User: What is the starting design, and how does it sit on its target?

The target, an Smr domain-containing protein from a marine sediment metagenome: MVKVDLHGLTLADAVSEVDREINHNFIQEIEDRRIEFVTGWGNVLQPGVREYLSEHPLVKEIRADGASLRILLEDL

The starting binder, a nanobody numbered sequentially along its chain: QVQLQESGGGLVQAGGSLRLSCAGSGRTDEINVVAWFRQAPGKEREFVSSIDFSDGKKVYRDSVKGRFTIARDNAANAVYLQMNSLKPEDTAVYYCAALSIRELKSYWGQGTQVTVSS

Modelled complex:
């Protein structure tokens, strides 16, 4: 499972990185449909990234796990 | 703020072709990605194809590769799905969806029926 570290980023930069990683997964047709985004324990980054992911049409499931968000993407 | 309208669905014989259109209105200048989904009766909605507006990269579900083509017409404010070599298993309601990263929001059309008879 690909793990992407977002801690320390602004929300805008974190959303851009999330978008880039989701697009990379689809374009490269990666078999593992799961991605972990490490957000840290702050009160801005994880809620904001979760909100973005909840609106993303290519994201099937989101699970918060401590300082991370784990997602399942649409099948190819 | 953004309204999407699909069109171009219909009844077609297996082996035939259809072109679906996803026409956008409203504040479409902030849309980053458009994707097509489909849902057959009793099945989960599934991804079909997407196009990224920043770099033009296109992605296809494996079962439609080589048969379907997604394209953007910026002048018409529309995205098309050209569907060739249609099979009965392509029968579904087709939806377009648009993602705005800036707004953290997605928009969905009402769907257009595609029916492929053998």
């Amino acid at each position: 499972m690909v793990k992407v570290d977002l801690h320390g980023l602004t929300l805008a930069d974190a959303v851009s990185e999330v978008d880039r990683e989701i697009n990379h997964n689809f374009i490269q047709e990666i078999e593992d449909r799961r991605i972990e985004f490490v957000t840290g324990w702050g009160n801005v980054l994880q809620p904001g990234v979760r909100e973005y992911l909840s609106e993303h049409p290519l994201v099937k499931e989101i699970r918060a796990d401590g300082a991370s968000l784990r997602i399942l993407l649409e099948d190819l | 703020q953004v309204q999407l309208q699909e069109s171009g669905g219909g009844l077609v014989q297996a082996g035939g072709s259809l072109r679906l259109s996803c026409a956008g209105s409203g504040r479409t200048d902030e849309i980053n990605v458009v994707a097509w989904f489909r849902q057959a009766p009793g099945k989960e909605r599934e991804f079909v194809s997407s196009i990224d507006f920043s770099d033009g990269k296109k992605v296809y579900r494996d079962s439609v590769k080589g048969r379907f083509t997604i394209a953007r017409d910026n002048a018409a404010n529309a995205v098309y799905l050209q569907m060739n070599s249609l099979k009965p298993e392509d029968t579904a309601v087709y939806y377009c969806a648009a993602l705005s990263i800036r707004e953290l929001k997605s928009y969905w059309g009402q769907g257009t029926q595609v029916t492929v008879s053998s």

Model: All structures and binding effects here are model predictions, not experimental findings. The binder's CDR3 lies against the target's helical residues Val15, Asp19, Tyr52 and Glu55 and the loop at His56 and Pro57. CDR2 meets target Phe26 and Ile27. Framework residues Phe37, Phe47 and Trp108 together cover target Phe26, Pro57, Leu58, Glu74 and Leu76, while binder Lys65 forms a salt bridge with target Glu29.

User: Taking the best design so far as the reference, what does L99Q do? Leu99, in CDR3, rests against target Tyr52, His56 and Pro57.

Model: The mutant is predicted to bind much more weakly, and the model cannot place it reliably. Glutamine probably brings a polar amide into a spot where the target's rings suit a hydrocarbon.

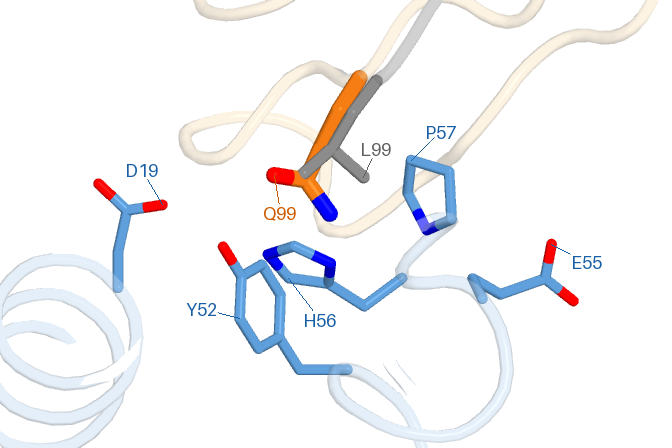
L99Q near target Tyr52, His56 and Pro57, with the old side chain gray, the new one orange and target residues blue. Throughout, dashed lines are the polar contacts of just the one model drawn; some don't hold up in repeat predictions, and the text doesn't count them.

User: What about D55S? Binder Asp55, in CDR2, has no consistent contact with the target.

Model: This mutant is predicted to bind more tightly and becomes the reference. Ser55 makes no lasting contact either, so the contacts do not explain the gain.

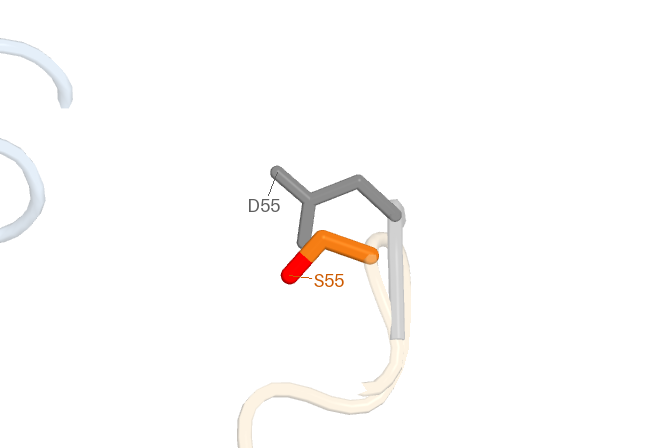
D55S, with no target residue close enough to draw.

User: And L99S? In this reference, Leu99 touches target His56 and Pro57.

Model: Predicted binding is far weaker. Ser99 reaches only Pro57. New contacts elsewhere, including a hydrogen bond from binder Asp52 to target Asn23, do not compensate. Both polar replacements suggest that this site needs leucine's nonpolar bulk.

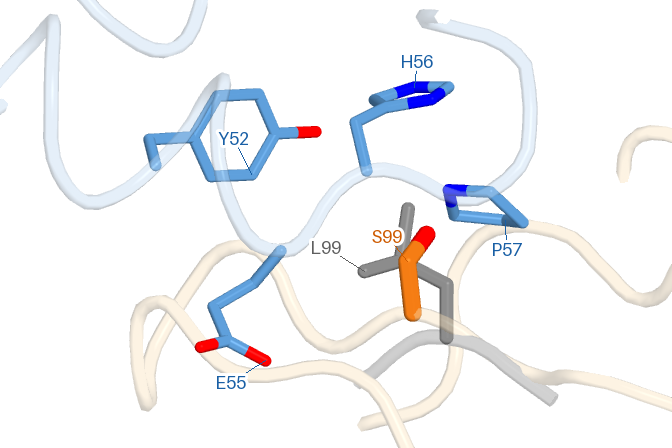
L99S beside target Tyr52, Glu55, His56 and Pro57.

User: Leu104 in CDR3 leans on target Tyr52. How does L104M fare?

Model: It is predicted to bind much more tightly, so the reference now carries D55S and L104M. Met104 keeps Tyr52 and also reaches target Leu11 and Val15. Its longer, unbranched side chain may fit this hydrophobic surface better.

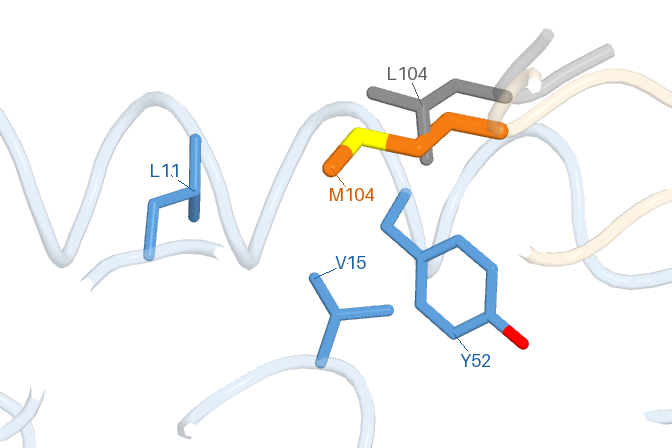
L104M with target Leu11, Val15 and Tyr52.

User: What happens with S106R? Ser106, in CDR3, hydrogen-bonds to both the backbone and side chain of target Glu55.

Model: The model predicts much weaker binding and finds no dependable arrangement for the complex. Arginine could in principle pair with glutamate, but it is probably too long to preserve serine's close hydrogen bonds.

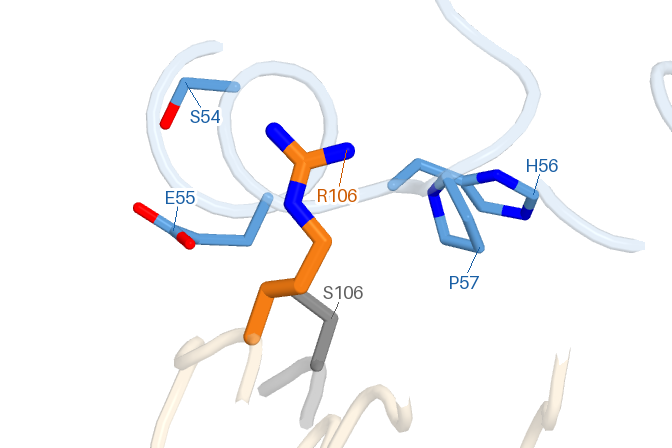
S106R near target Ser54, Glu55, His56 and Pro57.

User: Binder Val59, at the end of CDR2, touches target Phe26 and Ile27. What does V59F give?

Model: It gives a mutant predicted to bind far more weakly, with an uncertain position on the target. The ring may be too large for the space valine occupies.

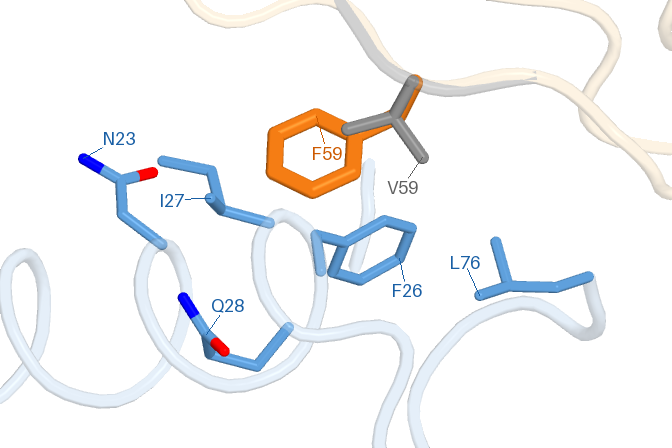
V59F laid onto the earlier design's pose, near target Asn23, Phe26, Ile27, Gln28 and Leu76.

User: How about D52F? Binder Asp52, in CDR2, only grazes target Asn23.

Model: Tighter binding is predicted, and D52F joins the reference. Phe52 contacts target Asn23, Phe26, Ile27 and Leu58, and binder Ser106 now also touches target Pro57. The ring likely covers a largely hydrophobic patch that aspartate leaves unused. The edit also removes a negative charge that lies near target Asp19 in the starting design.

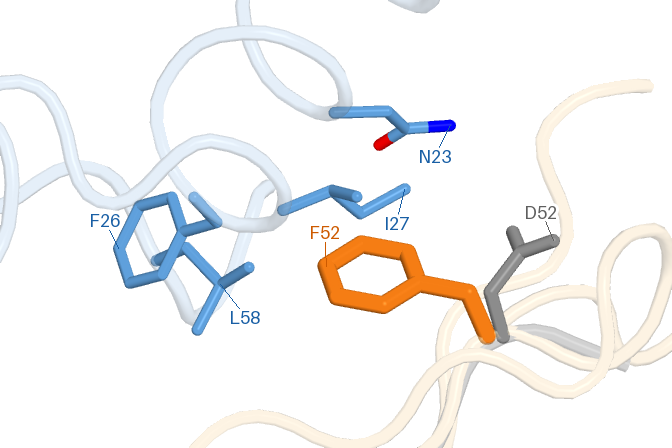
D52F among target Asn23, Phe26, Ile27 and Leu58.

User: Ala97, at the base of CDR3, sits against target Pro57. What is the effect of A97I?

Model: The mutant is predicted to bind much more weakly, and no convincing complex emerges. Binder Phe37, Leu99 and Trp108 already surround that proline, so there is probably little room beyond a methyl group.

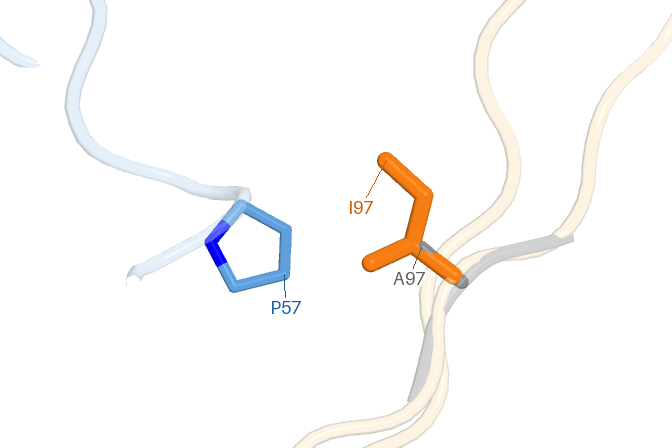
A97I laid onto the earlier design's pose, beside target Pro57.

User: What about F52G, at the binder residue now touching target Asn23, Phe26, Ile27 and Leu58?

Model: Predicted binding weakens sharply, and the binder's placement becomes unreliable. Glycine has no side chain to cover that patch and may also loosen CDR2.

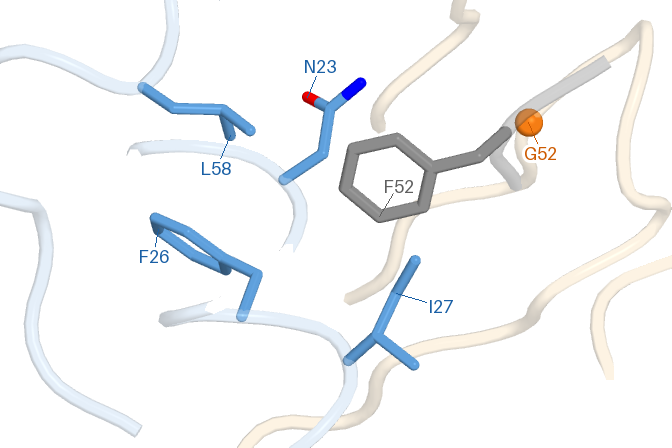
F52G laid onto the earlier design's pose, with target Asn23, Phe26, Ile27 and Leu58.

User: Ile101 in CDR3 contacts target Asp19 and Tyr52. How does I101E do?

Model: It is predicted to bind far more weakly, with no trustworthy pose. Glutamate would put a negative charge beside Asp19 and give up nonpolar contact with Tyr52, and either could hurt.

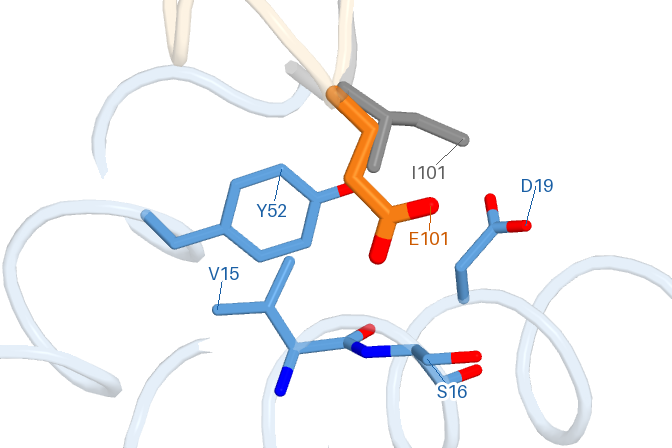
I101E laid onto the earlier design's pose, near target Val15, Ser16, Asp19 and Tyr52.

User: And G56D? Binder Gly56, in CDR2, makes no regular contact with the target.

Model: The mutant is predicted to bind about as tightly as the reference, which stays as it is. Asp56 also remains clear of the target. An added acid seems tolerated here, so overall charge alone is unlikely to explain the effect of D55S.

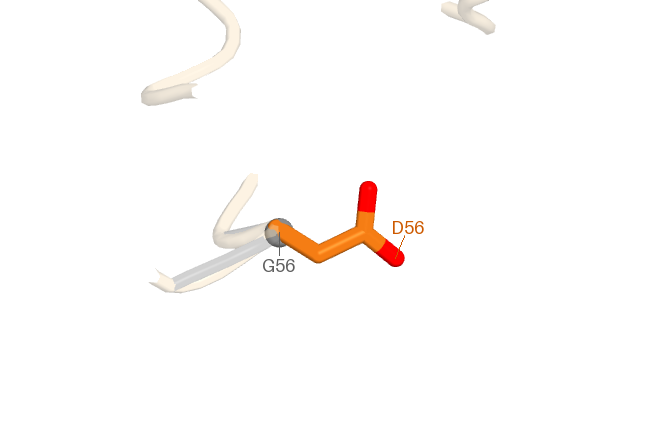
G56D, with no target residue near enough to show.

User: What does S106L do? Binder Ser106 has its hydrogen bonds to target Glu55 and its contact with Pro57.

Model: Much weaker binding is predicted, and the model settles on no clear pose. Leucine, like arginine, is larger than serine and lacks its hydroxyl. The position appears to need a small hydrogen-bonding side chain.

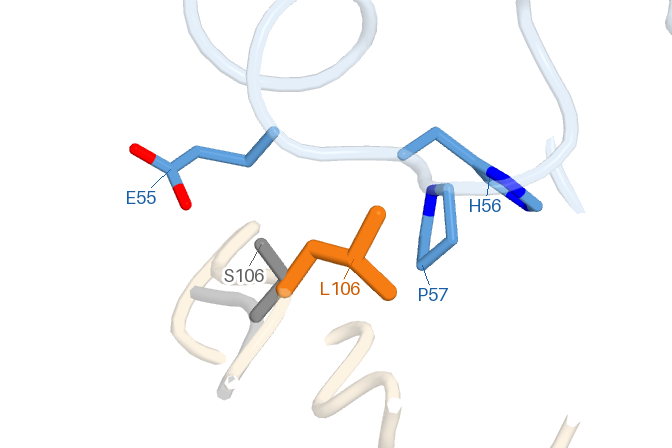
S106L laid onto the earlier design's pose, beside target Glu55, His56 and Pro57.

User: What about V59L, where the binder's valine meets target Phe26 and Ile27?

Model: This mutant is predicted to bind much more weakly. Leu59 keeps Phe26 but trades Ile27 for target Leu76. Binder Phe37, Phe47 and Phe52 lose target Glu74, Phe26 and Ile27, respectively. Gains elsewhere, including a salt bridge from binder Lys57 to target Glu29, do not offset this. One extra carbon may be enough to shift the whole face.

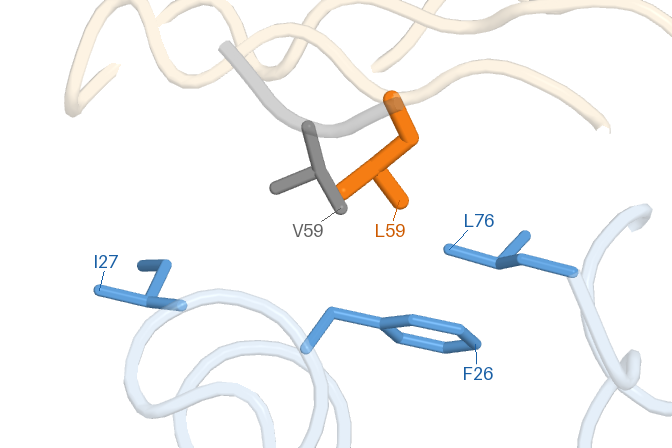
V59L with target Phe26, Ile27 and Leu76.

User: How does I101W fare in place of the isoleucine against target Asp19 and Tyr52?

Model: The prediction is far weaker binding, with the pose in doubt. Tryptophan is hydrophobic but probably too bulky. Taken with I101E, this points to a moderately sized, nonpolar side chain.

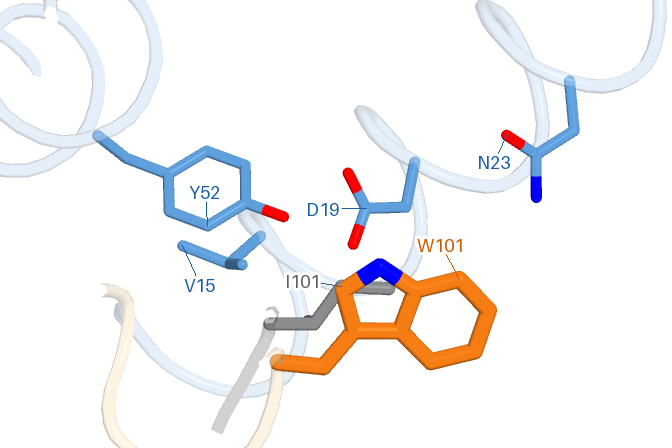
I101W near target Val15, Asp19, Asn23 and Tyr52.

User: Binder Ala35, at the end of CDR1, just brushes target Leu58. What comes of A35G?

Model: The mutant is predicted to bind much more weakly. Gly35 has no stable target contact, but so small a loss hardly explains the drop. The methyl group may help support the binder's own structure.

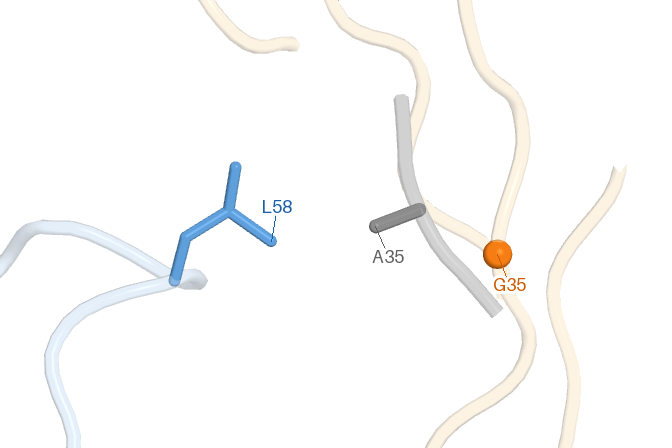
A35G beside target Leu58.

User: What does V59F do now that the binder carries Phe52? Val59 still touches target Phe26 and Ile27.

Model: Again it is predicted to bind far more weakly. This time there is a pose to inspect: like leucine, Phe59 contacts target Phe26 and Leu76 but misses Ile27. Binder Phe47 loses target Phe26 and Leu76, and binder Phe37 loses target Glu74, despite small gains in CDR3. Larger residues here seem to displace the neighbouring framework rings.

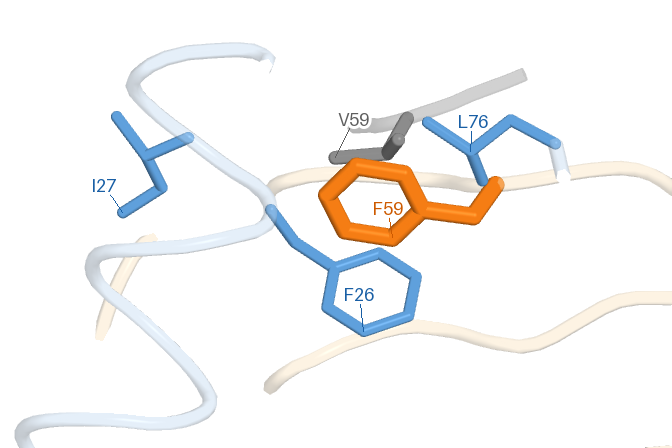
V59F with target Phe26, Ile27 and Leu76.

User: Lys105 in CDR3 makes only glancing contact with target Glu55. What about K105R?

Model: Although the charge is unchanged, the mutant is predicted to bind much more weakly. Arg105 skims target Asp19 instead, while binder Val59 loses target Ile27 and binder Ile101 loses target Tyr52. Arginine may reposition CDR3, though the contacts leave the cause unclear.

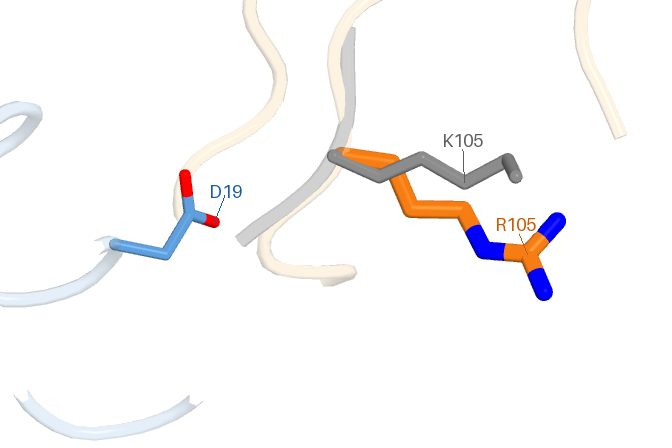
K105R near target Asp19, with the old binder laid onto the new pose.

User: Which design comes out best overall?

Model: The one carrying D52F, D55S and L104M. It is predicted to bind much more tightly than the start, and its interface is modelled with confidence. Here Met104 retains only its contact with target Tyr52, so its reach to Leu11 and Val15 is less certain.

Its sequence: QVQLQESGGGLVQAGGSLRLSCAGSGRTDEINVVAWFRQAPGKEREFVSSIFFSSGKKVYRDSVKGRFTIARDNAANAVYLQMNSLKPEDTAVYYCAALSIREMKSYWGQGTQVTVSS

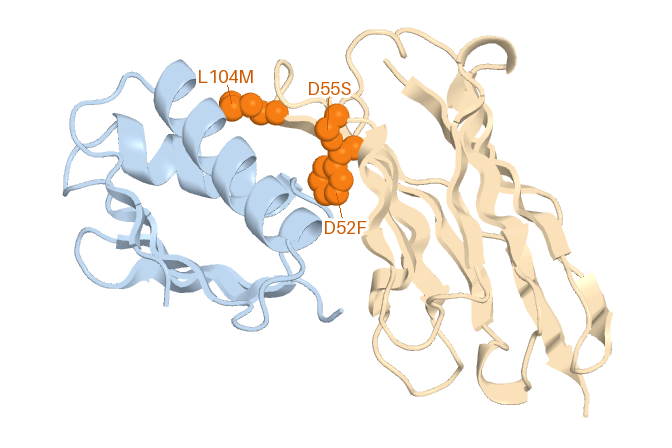
The whole final complex, with the target pale blue, the binder pale orange and the side chains that differ from the start as orange spheres.

User: So what does this target want from a binder?

Model: The predictions favor closely fitted nonpolar side chains on two patches. Around target Phe26, Ile27 and Leu58, they favor an aromatic ring at binder position 52 and a compact valine at 59, beside framework Phe47. Around target Tyr52, His56 and Pro57, they favor alanine at binder position 97, leucine at 99, isoleucine at 101 and methionine at 104, with Ser106 hydrogen-bonding to target Glu55.

They also favor keeping binder Ala35 and Lys105 and using serine at 55, for reasons the contacts leave open. In the binder, they argue against polar residues at 99, an acid at 101, glycine at 35 or 52, and added bulk at 59, 97, 101 or 106.